Engineer: The target is the type II and III secretion system protein from Pseudomonas: MRWKIALLLLASASAASVQAADLKFSSAVDFTKMEVLLKDDQGANPDLVHLSVALAPAATERARAISLEALGQPLNLSINGQHISTGTVRSELGGELRITMSRSVAKRLLPTLID

The starting nanobody, numbered sequentially like the target, is: QVQLQESGGGLVQAGGSLRLSCAASGSTFSALSFGWYRQAPGKEREFVATITMFGNTNYADSVKGRFTISRDNAKNTVYLQMNSLKPEDTAVYYCAVDRRGIFGYDDENAYWGQGTQVTVSS

Structure prediction before any mutation:
């Protein structure tokens, strides 16, 4: 009796991760103004914290270029080495940003903004 | 929920002036960016001016030097001062607020007022 060796092709769905672009800020260098909205009872989600920033010129160009290249694709946002969020870029970024984060992320980030 | 109410429209002769107001309620005004847009009959809505939460302004080329956007955080009101009006400025003017974050995490939609008619006669 001859054994036939059947080559079993495993059609594994490769876990192809979507590689997100990175947008990294250092608040000491990249932010010229910062304001934090810690609470808005009239907001759609009161558990979110909003950071409004004005960018220095070089940071503005970097945000513009990265966001244009990543348009319609995921972008990882980090500030001072802290991951803030990942989301789909919907439009070119300018020199003033409203950055939305969970309260847990804000708890880690906010102390670093005043060093 | 943000609510916007425009006022100050009307009929004015060419070369005249009008000041539009946009009263905002239902959110923290100082944390919001605002814009004015206009729509003439048979045309698409077009950008006129914006003012950011930090008070920086931007204008359409067609209105630069004639229109000034401003805000009064104590009165929760955005203004559009329109000088040297031309018949081409005839439109319904809309106030809008953008509550979206960079990624649209919450408040992803722009909110619009009901509009105020501006008519510039020749």
């Amino acid at each position: 009796m001859r054994w036939k060796i059947a080559l079993l092709l495993l059609a594994s769905a490769s876990a192809a991760s979507v590689q997100a672009a990175d947008l990294k800020f250092s608040s000491a260098v990249d932010f010229t103004k910062m304001e934090v909205l810690l609470k808005d009872d009239q907001g759609a989600n009161p558990d979110l914290v909003h950071l409004s920033v004005a960018l220095a010129p070089a940071a503005t160009e970097r945000a513009r270029a990265i966001s244009l290249e990543a348009l319609g694709q995921p972008l990882n946002l980090s500030i001072n080495g802290q991951h803030i969020s990942t989301g789909t870029v919907r439009s070119e970024l300018g020199g003033e940003l409203r950055i939305t984060m969970s309260r847990s992320v804000a708890k880690r980030l906010l102390p670093t903004l005043i060093d | 929920q943000v609510q916007l109410q425009e006022s100050g429209g009307g009929l004015v002769q060419a070369g005249g002036s009008l000041r539009l107001s946009c009263a905002a309620s239902g959110s923290t005004f100082s944390a919001l960016s605002f814009g004015w847009y206009r729509q003439a009959p048979g045309k698409e809505r077009e950008f006129v001016a914006t003012i950011t939460m930090f008070g920086n302004t931007n204008y359409a080329d067609s209105v630069k030097g004639r229109f000034t956007i401003s805000r009064d955080n104590a009165k929760n009101t955005v203004y559009l001062q329109m000088n040297s009006l031309k018949p081409e400025d005839t439109a319904v003017y809309y106030c809008a607020v953008d509550r979206r974050g960079i990624f649209g995490y919450d408040d992803e939609n722009a909110y619009w007022g009901q509009g105020t008619q501006v008519t510039v006669s020749s």

Analyst: All structures and outcomes here are computed predictions, with no binding measurements behind them.

Engineer: If we swap in F54M in the binder's CDR2 and I102L in CDR3, does it hold the target any differently?

Analyst: The starting design has no reliable pose, so its contacts are unknown. The predicted hold weakens. The variant has no dependable pose either, and neither replacement can be blamed alone.

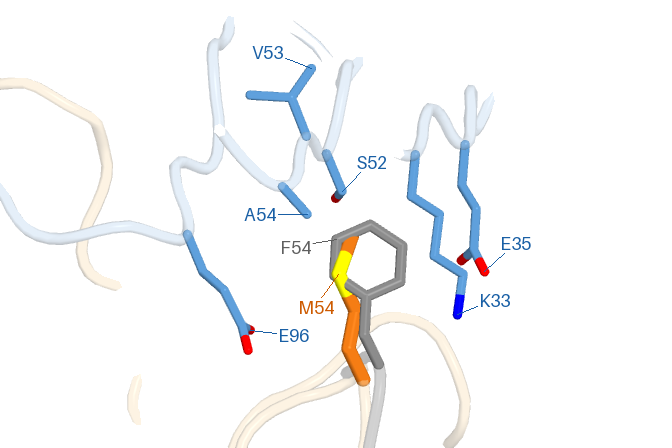
F54M, with the old side chain gray, the new one orange, and target K33, E35, S52, V53, A54 and E96 blue. The close-ups each come from a single predicted structure, whose polar contacts are dashed; some don't hold up in repeat predictions, and the text doesn't count them.

Engineer: Would S27P in CDR1 likely compromise the hold?

Analyst: Unlikely; the modelled hold stays about the same. Proline restricts the backbone, but the binder's placement remains uncertain. The start is still the running best.

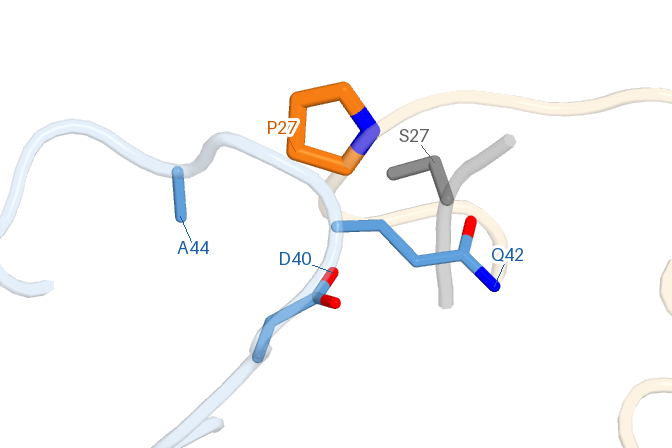
S27P beside target D40, Q42 and A44.

Engineer: How should R100D in CDR3 rank against the running best?

Analyst: About level in predicted binding. Reversing this charge yields no trustworthy pose, so it is left behind.

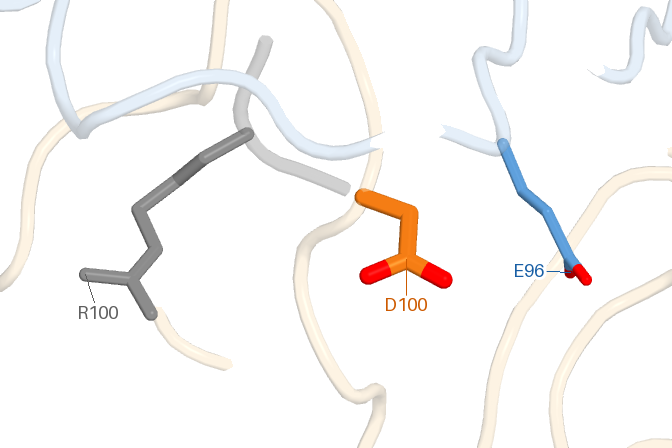
R100D near target E96, with the old binder laid onto the new pose.

Engineer: Tell me what D107G in CDR3 does to affinity.

Analyst: It leaves predicted affinity essentially unchanged. Trading an acid for flexible glycine does not settle where the binder sits.

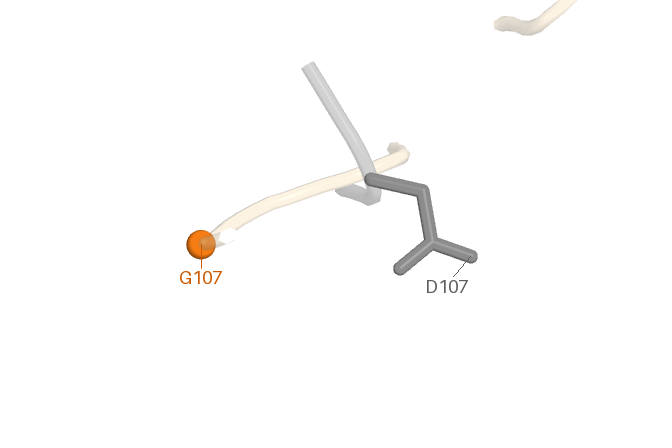
D107G, with the old binder overlaid on the new pose and no target residue close enough to draw.

Engineer: Is complex formation favoured or disfavoured by G26A in CDR1 with F54V in CDR2?

Analyst: Disfavoured, in the prediction. Losing the aromatic ring may matter, but so may losing the glycine, and there are no reliable contacts to consult.

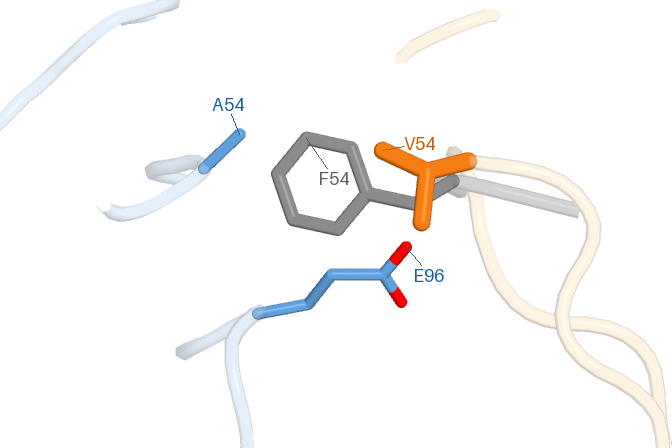
F54V near target A54 and E96, with the old binder overlaid on the new pose.

Engineer: If we swap in F54Q in CDR2 and F103S in CDR3, does the hold change?

Analyst: Yes, the binder is predicted to lose hold. Two rings give way to polar side chains, perhaps removing useful hydrophobic surface, though the pose is unresolved.

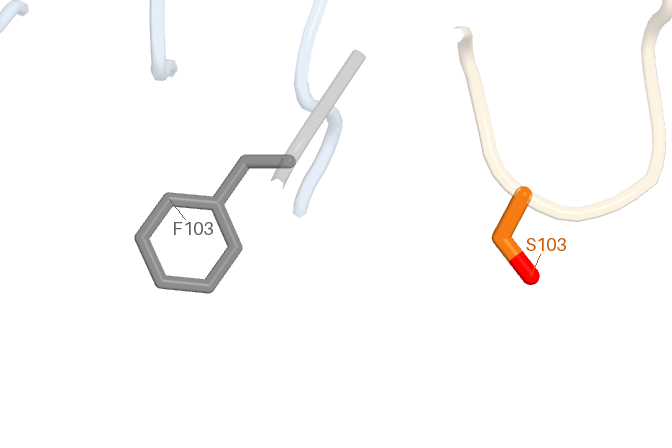
F103S, with the old binder overlaid on the new pose and no target residue within drawing range.

Engineer: Would F54Y and F103E, at those same positions, compromise the hold?

Analyst: Yes, a weaker hold is expected, again without a clear pose. Tyrosine keeps the ring at 54, so the cost could lie in its hydroxyl, the acid at 103, or both.

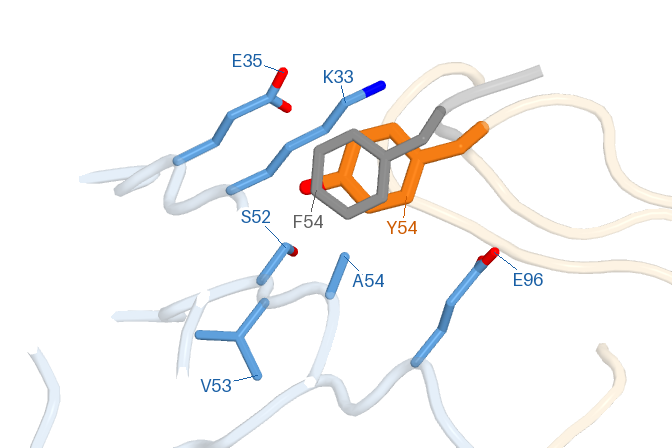
F54Y among target K33, E35, S52, V53, A54 and E96.

Engineer: Where does the CDR1 variant with G26L and S27L rank?

Analyst: Level with the running best in computed binding. The added hydrophobic bulk brings no convincing pose.

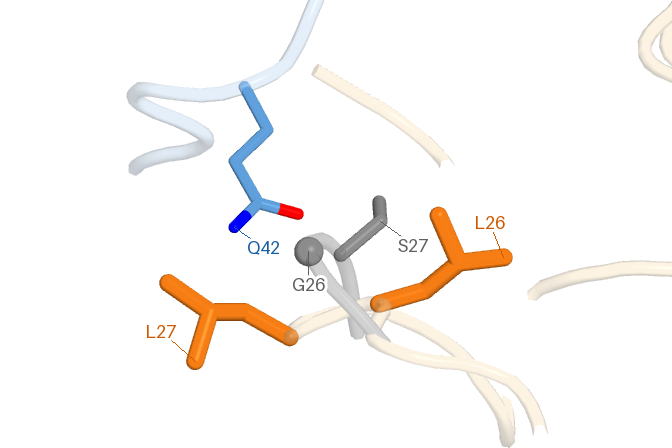
G26L and S27L near target Q42, with the old binder overlaid on the new pose.

Engineer: Tell me what S27L with T52N in CDR2 does to affinity.

Analyst: It lowers predicted affinity, and placement stays uncertain. S27L is tolerated alongside G26L, which casts suspicion on T52N without isolating it. The start remains the running best.

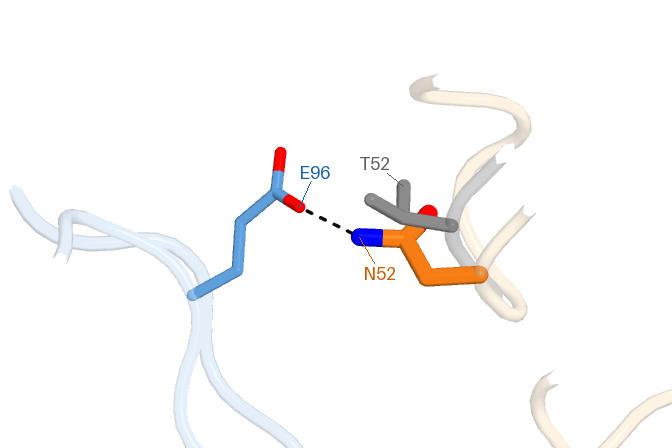
T52N beside target E96.

Engineer: Do A31L in CDR1 and G104E in CDR3 favour or disfavour complex formation?

Analyst: Neither old residue has contacts that can be assigned. Formation is predicted to be favoured, making this the running best. A credible pose emerges, with L31 against target L37, H50 and R98, while E104 rests on that arginine and forms a salt bridge with it. Both the larger hydrophobic side chain and the complementary charge plausibly help, but their shares cannot be separated.

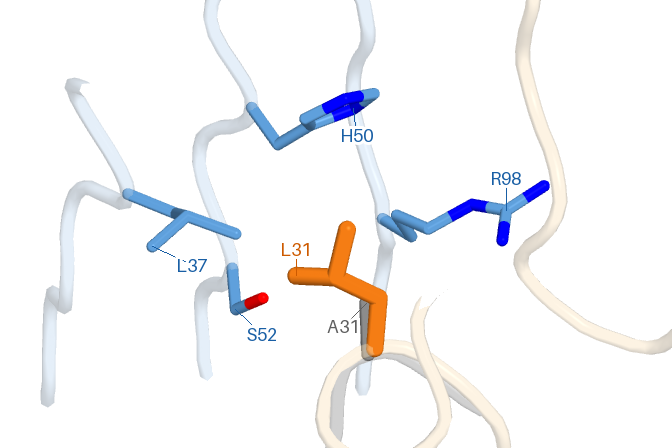
A31L near target L37, H50, S52 and R98, with the old binder overlaid on the new pose.

Engineer: In CDR3, G101 shares a backbone hydrogen bond with target R98, and D107 grazes target R90. Does swapping in G101V and D107L alter the hold?

Analyst: Not really; the modelled hold is much the same, so neither is kept. V101 leans on target R98, and L107 finds no steady partner. Binder positions 101 and 103 lose their backbone bonds to that arginine, and Y105 stops packing against target S85. The new packing may offset these losses.

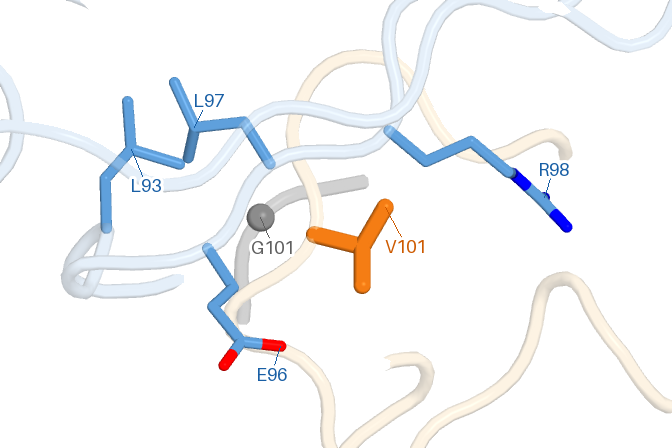
G101V beside target L93, E96, L97 and R98.

Engineer: L32 in CDR1 only brushes target R98. Would L32Y compromise the hold?

Analyst: Unlikely; the predicted hold tightens, and this becomes the running best. Y32 also just brushes that arginine, but the pose shifts. S27 gains a hydrogen bond to target D40, and I102 reaches target L93. Binder R99 gains a backbone hydrogen bond to target R98 and leaves the like-charged target R90. Meanwhile, target R98 loses its backbone bond with F103 and its packing with E104. The benefit probably comes from reseating the loops.

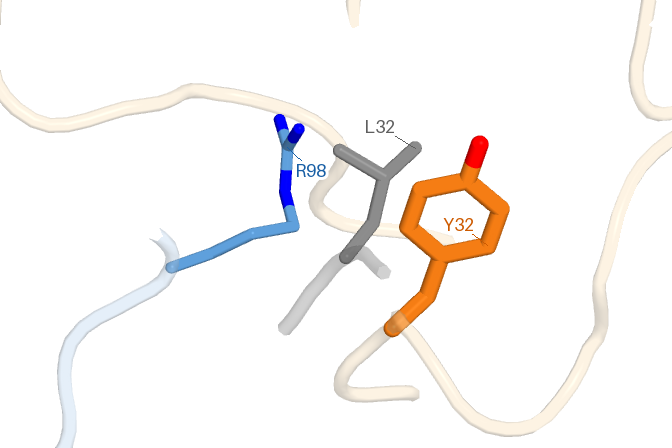
L32Y beside target R98.

Engineer: Given those contacts of Y32 and CDR3's R99 with target R98, how should Y32I with R99D rank?

Analyst: Below the running best in predicted binding. D99 forms salt bridges with target R90 and R98, and binder R100 gains a backbone bond to the latter. However, I32 has no steady contact, and binder S27, L31 and M53 lose their links to target D40, R98 and L97, respectively. The new charge pairs apparently cannot make up for the losses elsewhere.

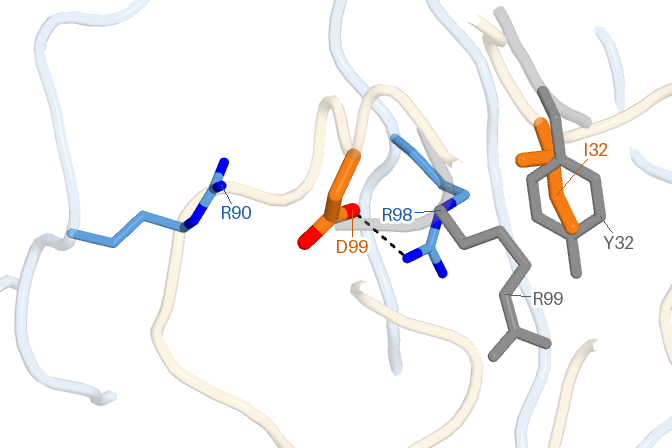
R99D and Y32I with target R90 and R98.

Engineer: F54 nestles among target K33, E35, S52, V53, A54 and E96, while I102 meets target L93 and I99. Tell me what F54L with I102F does to affinity.

Analyst: It lowers predicted affinity sharply, and the binder can no longer be placed reliably. Leucine may cover the ring's broad patch poorly, or phenylalanine may crowd the site at 102; the pair cannot tell us which.

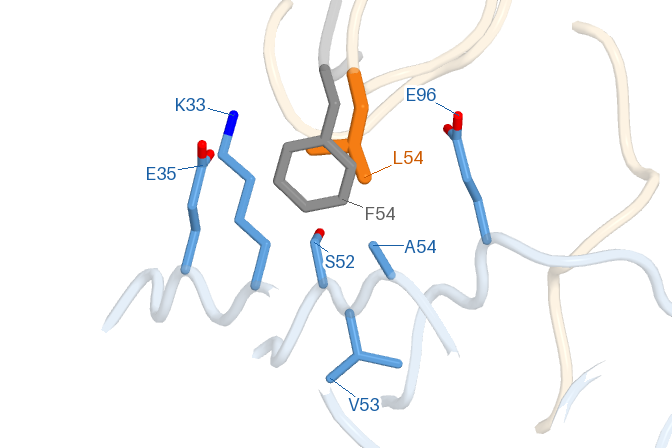
F54L among target K33, E35, S52, V53, A54 and E96.

Engineer: Y32 skims target R98, and Y105 in CDR3 skims target S85. Is complex formation favoured or disfavoured by Y32L with Y105L?

Analyst: Disfavoured, as modelled. The pose shifts, with L32 grazing target R98 and L105 grazing target R90. G101 gains a backbone bond to target R98 and E104 a hydrogen bond to target S85. However, T28 comes off target L37, I102 leaves target L93, and R99 loses its backbone bond. Undoing the helpful L32Y is a plausible cause, though Y105L may contribute.

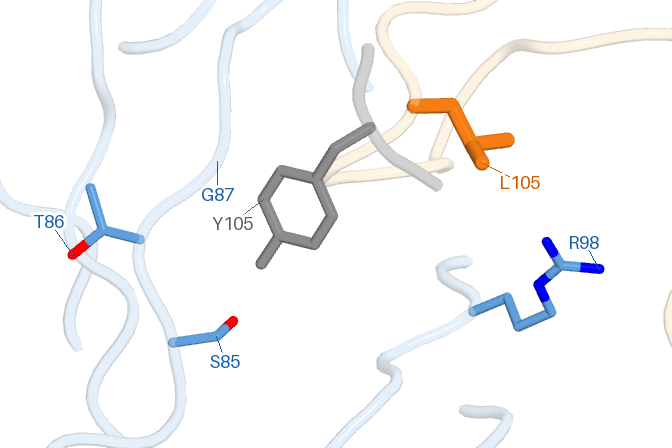
Y105L near target S85, T86, G87 and R98.

Engineer: L31 lies against target L37, H50 and R98, and I102 against target L93 and I99. If we swap in L31F and I102V, does the hold differ?

Analyst: Yes, the computed hold loosens, so the pair is dropped. F31 meets target E35, V36, L37 and S52, leaving H50 and R98. V102 touches target L93 and L97 and bonds to the backbone of target R98. The ring may be too bulky for leucine's niche, although this variant does not isolate it.

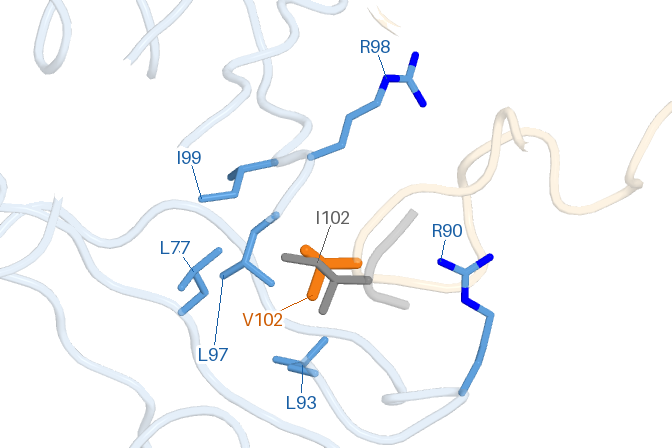
I102V among target L77, R90, L93, L97, R98 and I99.

Engineer: T28 in CDR1 rests on target L37, and F103 covers target L75, L77, S85, T86, G87 and V89. Would T28Y with F103Q compromise the hold?

Analyst: Yes, severely, according to the prediction. In a shifted pose, Y28 contacts target L37, G43 and H50 and makes a backbone hydrogen bond to D40, but Q103 merely grazes target R98 and T100. Binder S27 and Y105 pick up target Q42 and L48, while R99 loses its backbone bond and I102 leaves target I99. Removing the ring from a largely hydrophobic patch seems the likelier cause, though T28Y cannot be cleared.

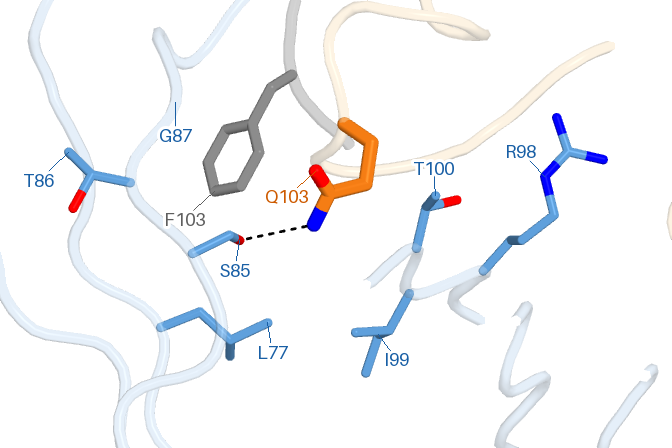
F103Q near target L77, S85, T86, G87, R98, I99 and T100.

Engineer: N56 in CDR2 hydrogen-bonds to target E96, and I102 still sits against target L93 and I99. How should N56R with I102V rank?

Analyst: Above the running best in predicted binding, so both are kept. R56 forms a salt bridge with target E96, while V102 touches target L97 and pairs its backbone with target R98. F103 adds target T88, and S27 loses its bond to target D40. The charge pair is a plausible source of the gain. I102V also appears in a losing variant, so its own effect is unresolved.

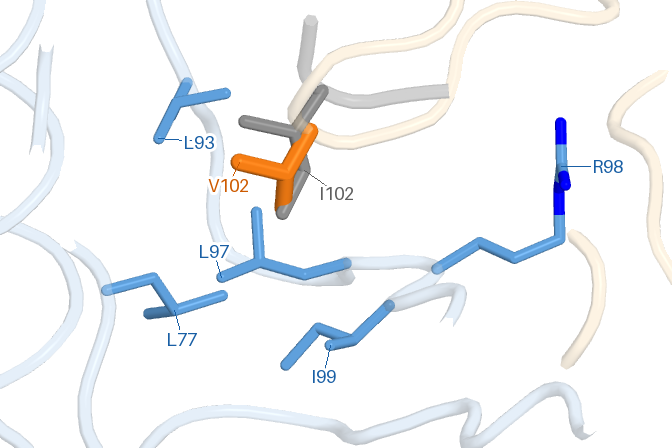
I102V among target L77, L93, L97, R98 and I99.

Engineer: Which design is best overall?

Analyst: The one carrying A31L, L32Y, N56R, I102V and G104E. Its predicted binding is far better than the start's, with moderate confidence in the interface: QVQLQESGGGLVQAGGSLRLSCAASGSTFSLYSFGWYRQAPGKEREFVATITMFGRTNYADSVKGRFTISRDNAKNTVYLQMNSLKPEDTAVYYCAVDRRGVFEYDDENAYWGQGTQVTVSS

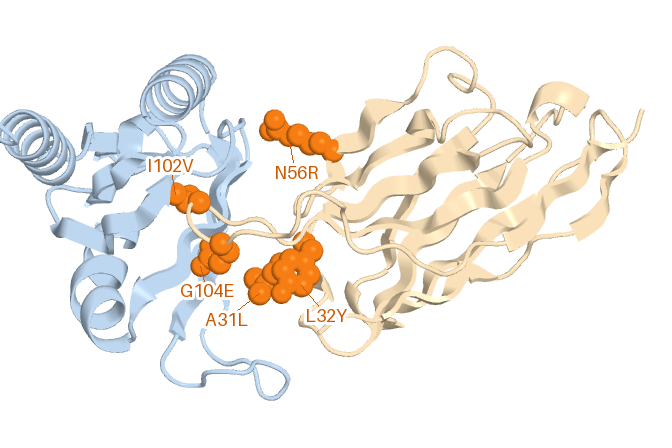
The final complex, with the target pale blue, the binder pale orange and side chains that differ from the start as orange spheres.

Engineer: What does this target want from a binder?

Analyst: The predictions favour two aromatic anchors on the target's strands: binder F54 on the patch around target V53 and A54, and F103 on the patch around target L75 and L77. Every variant replacing either fares worse, although each carries a second replacement. Moderately sized aliphatic residues accompany them, with L31 against target L37, H50 and R98, M53 near target L97, and V102 on that same leucine. Tyrosine is preferred to leucine at binder position 32, the only gain traced to a single replacement.

The polar contacts centre on target E96, which takes a hydrogen bond from binder T52 and a salt bridge from R56, and target R98, which makes backbone bonds with binder R99 and V102. Binder T28 and E104 add hydrogen bonds to target D40 and T100.

The predictions argue against giving up either phenylalanine and, more tentatively, against rings at binder positions 31 or 102, asparagine at 52, and salt bridges gained at the expense of packing elsewhere.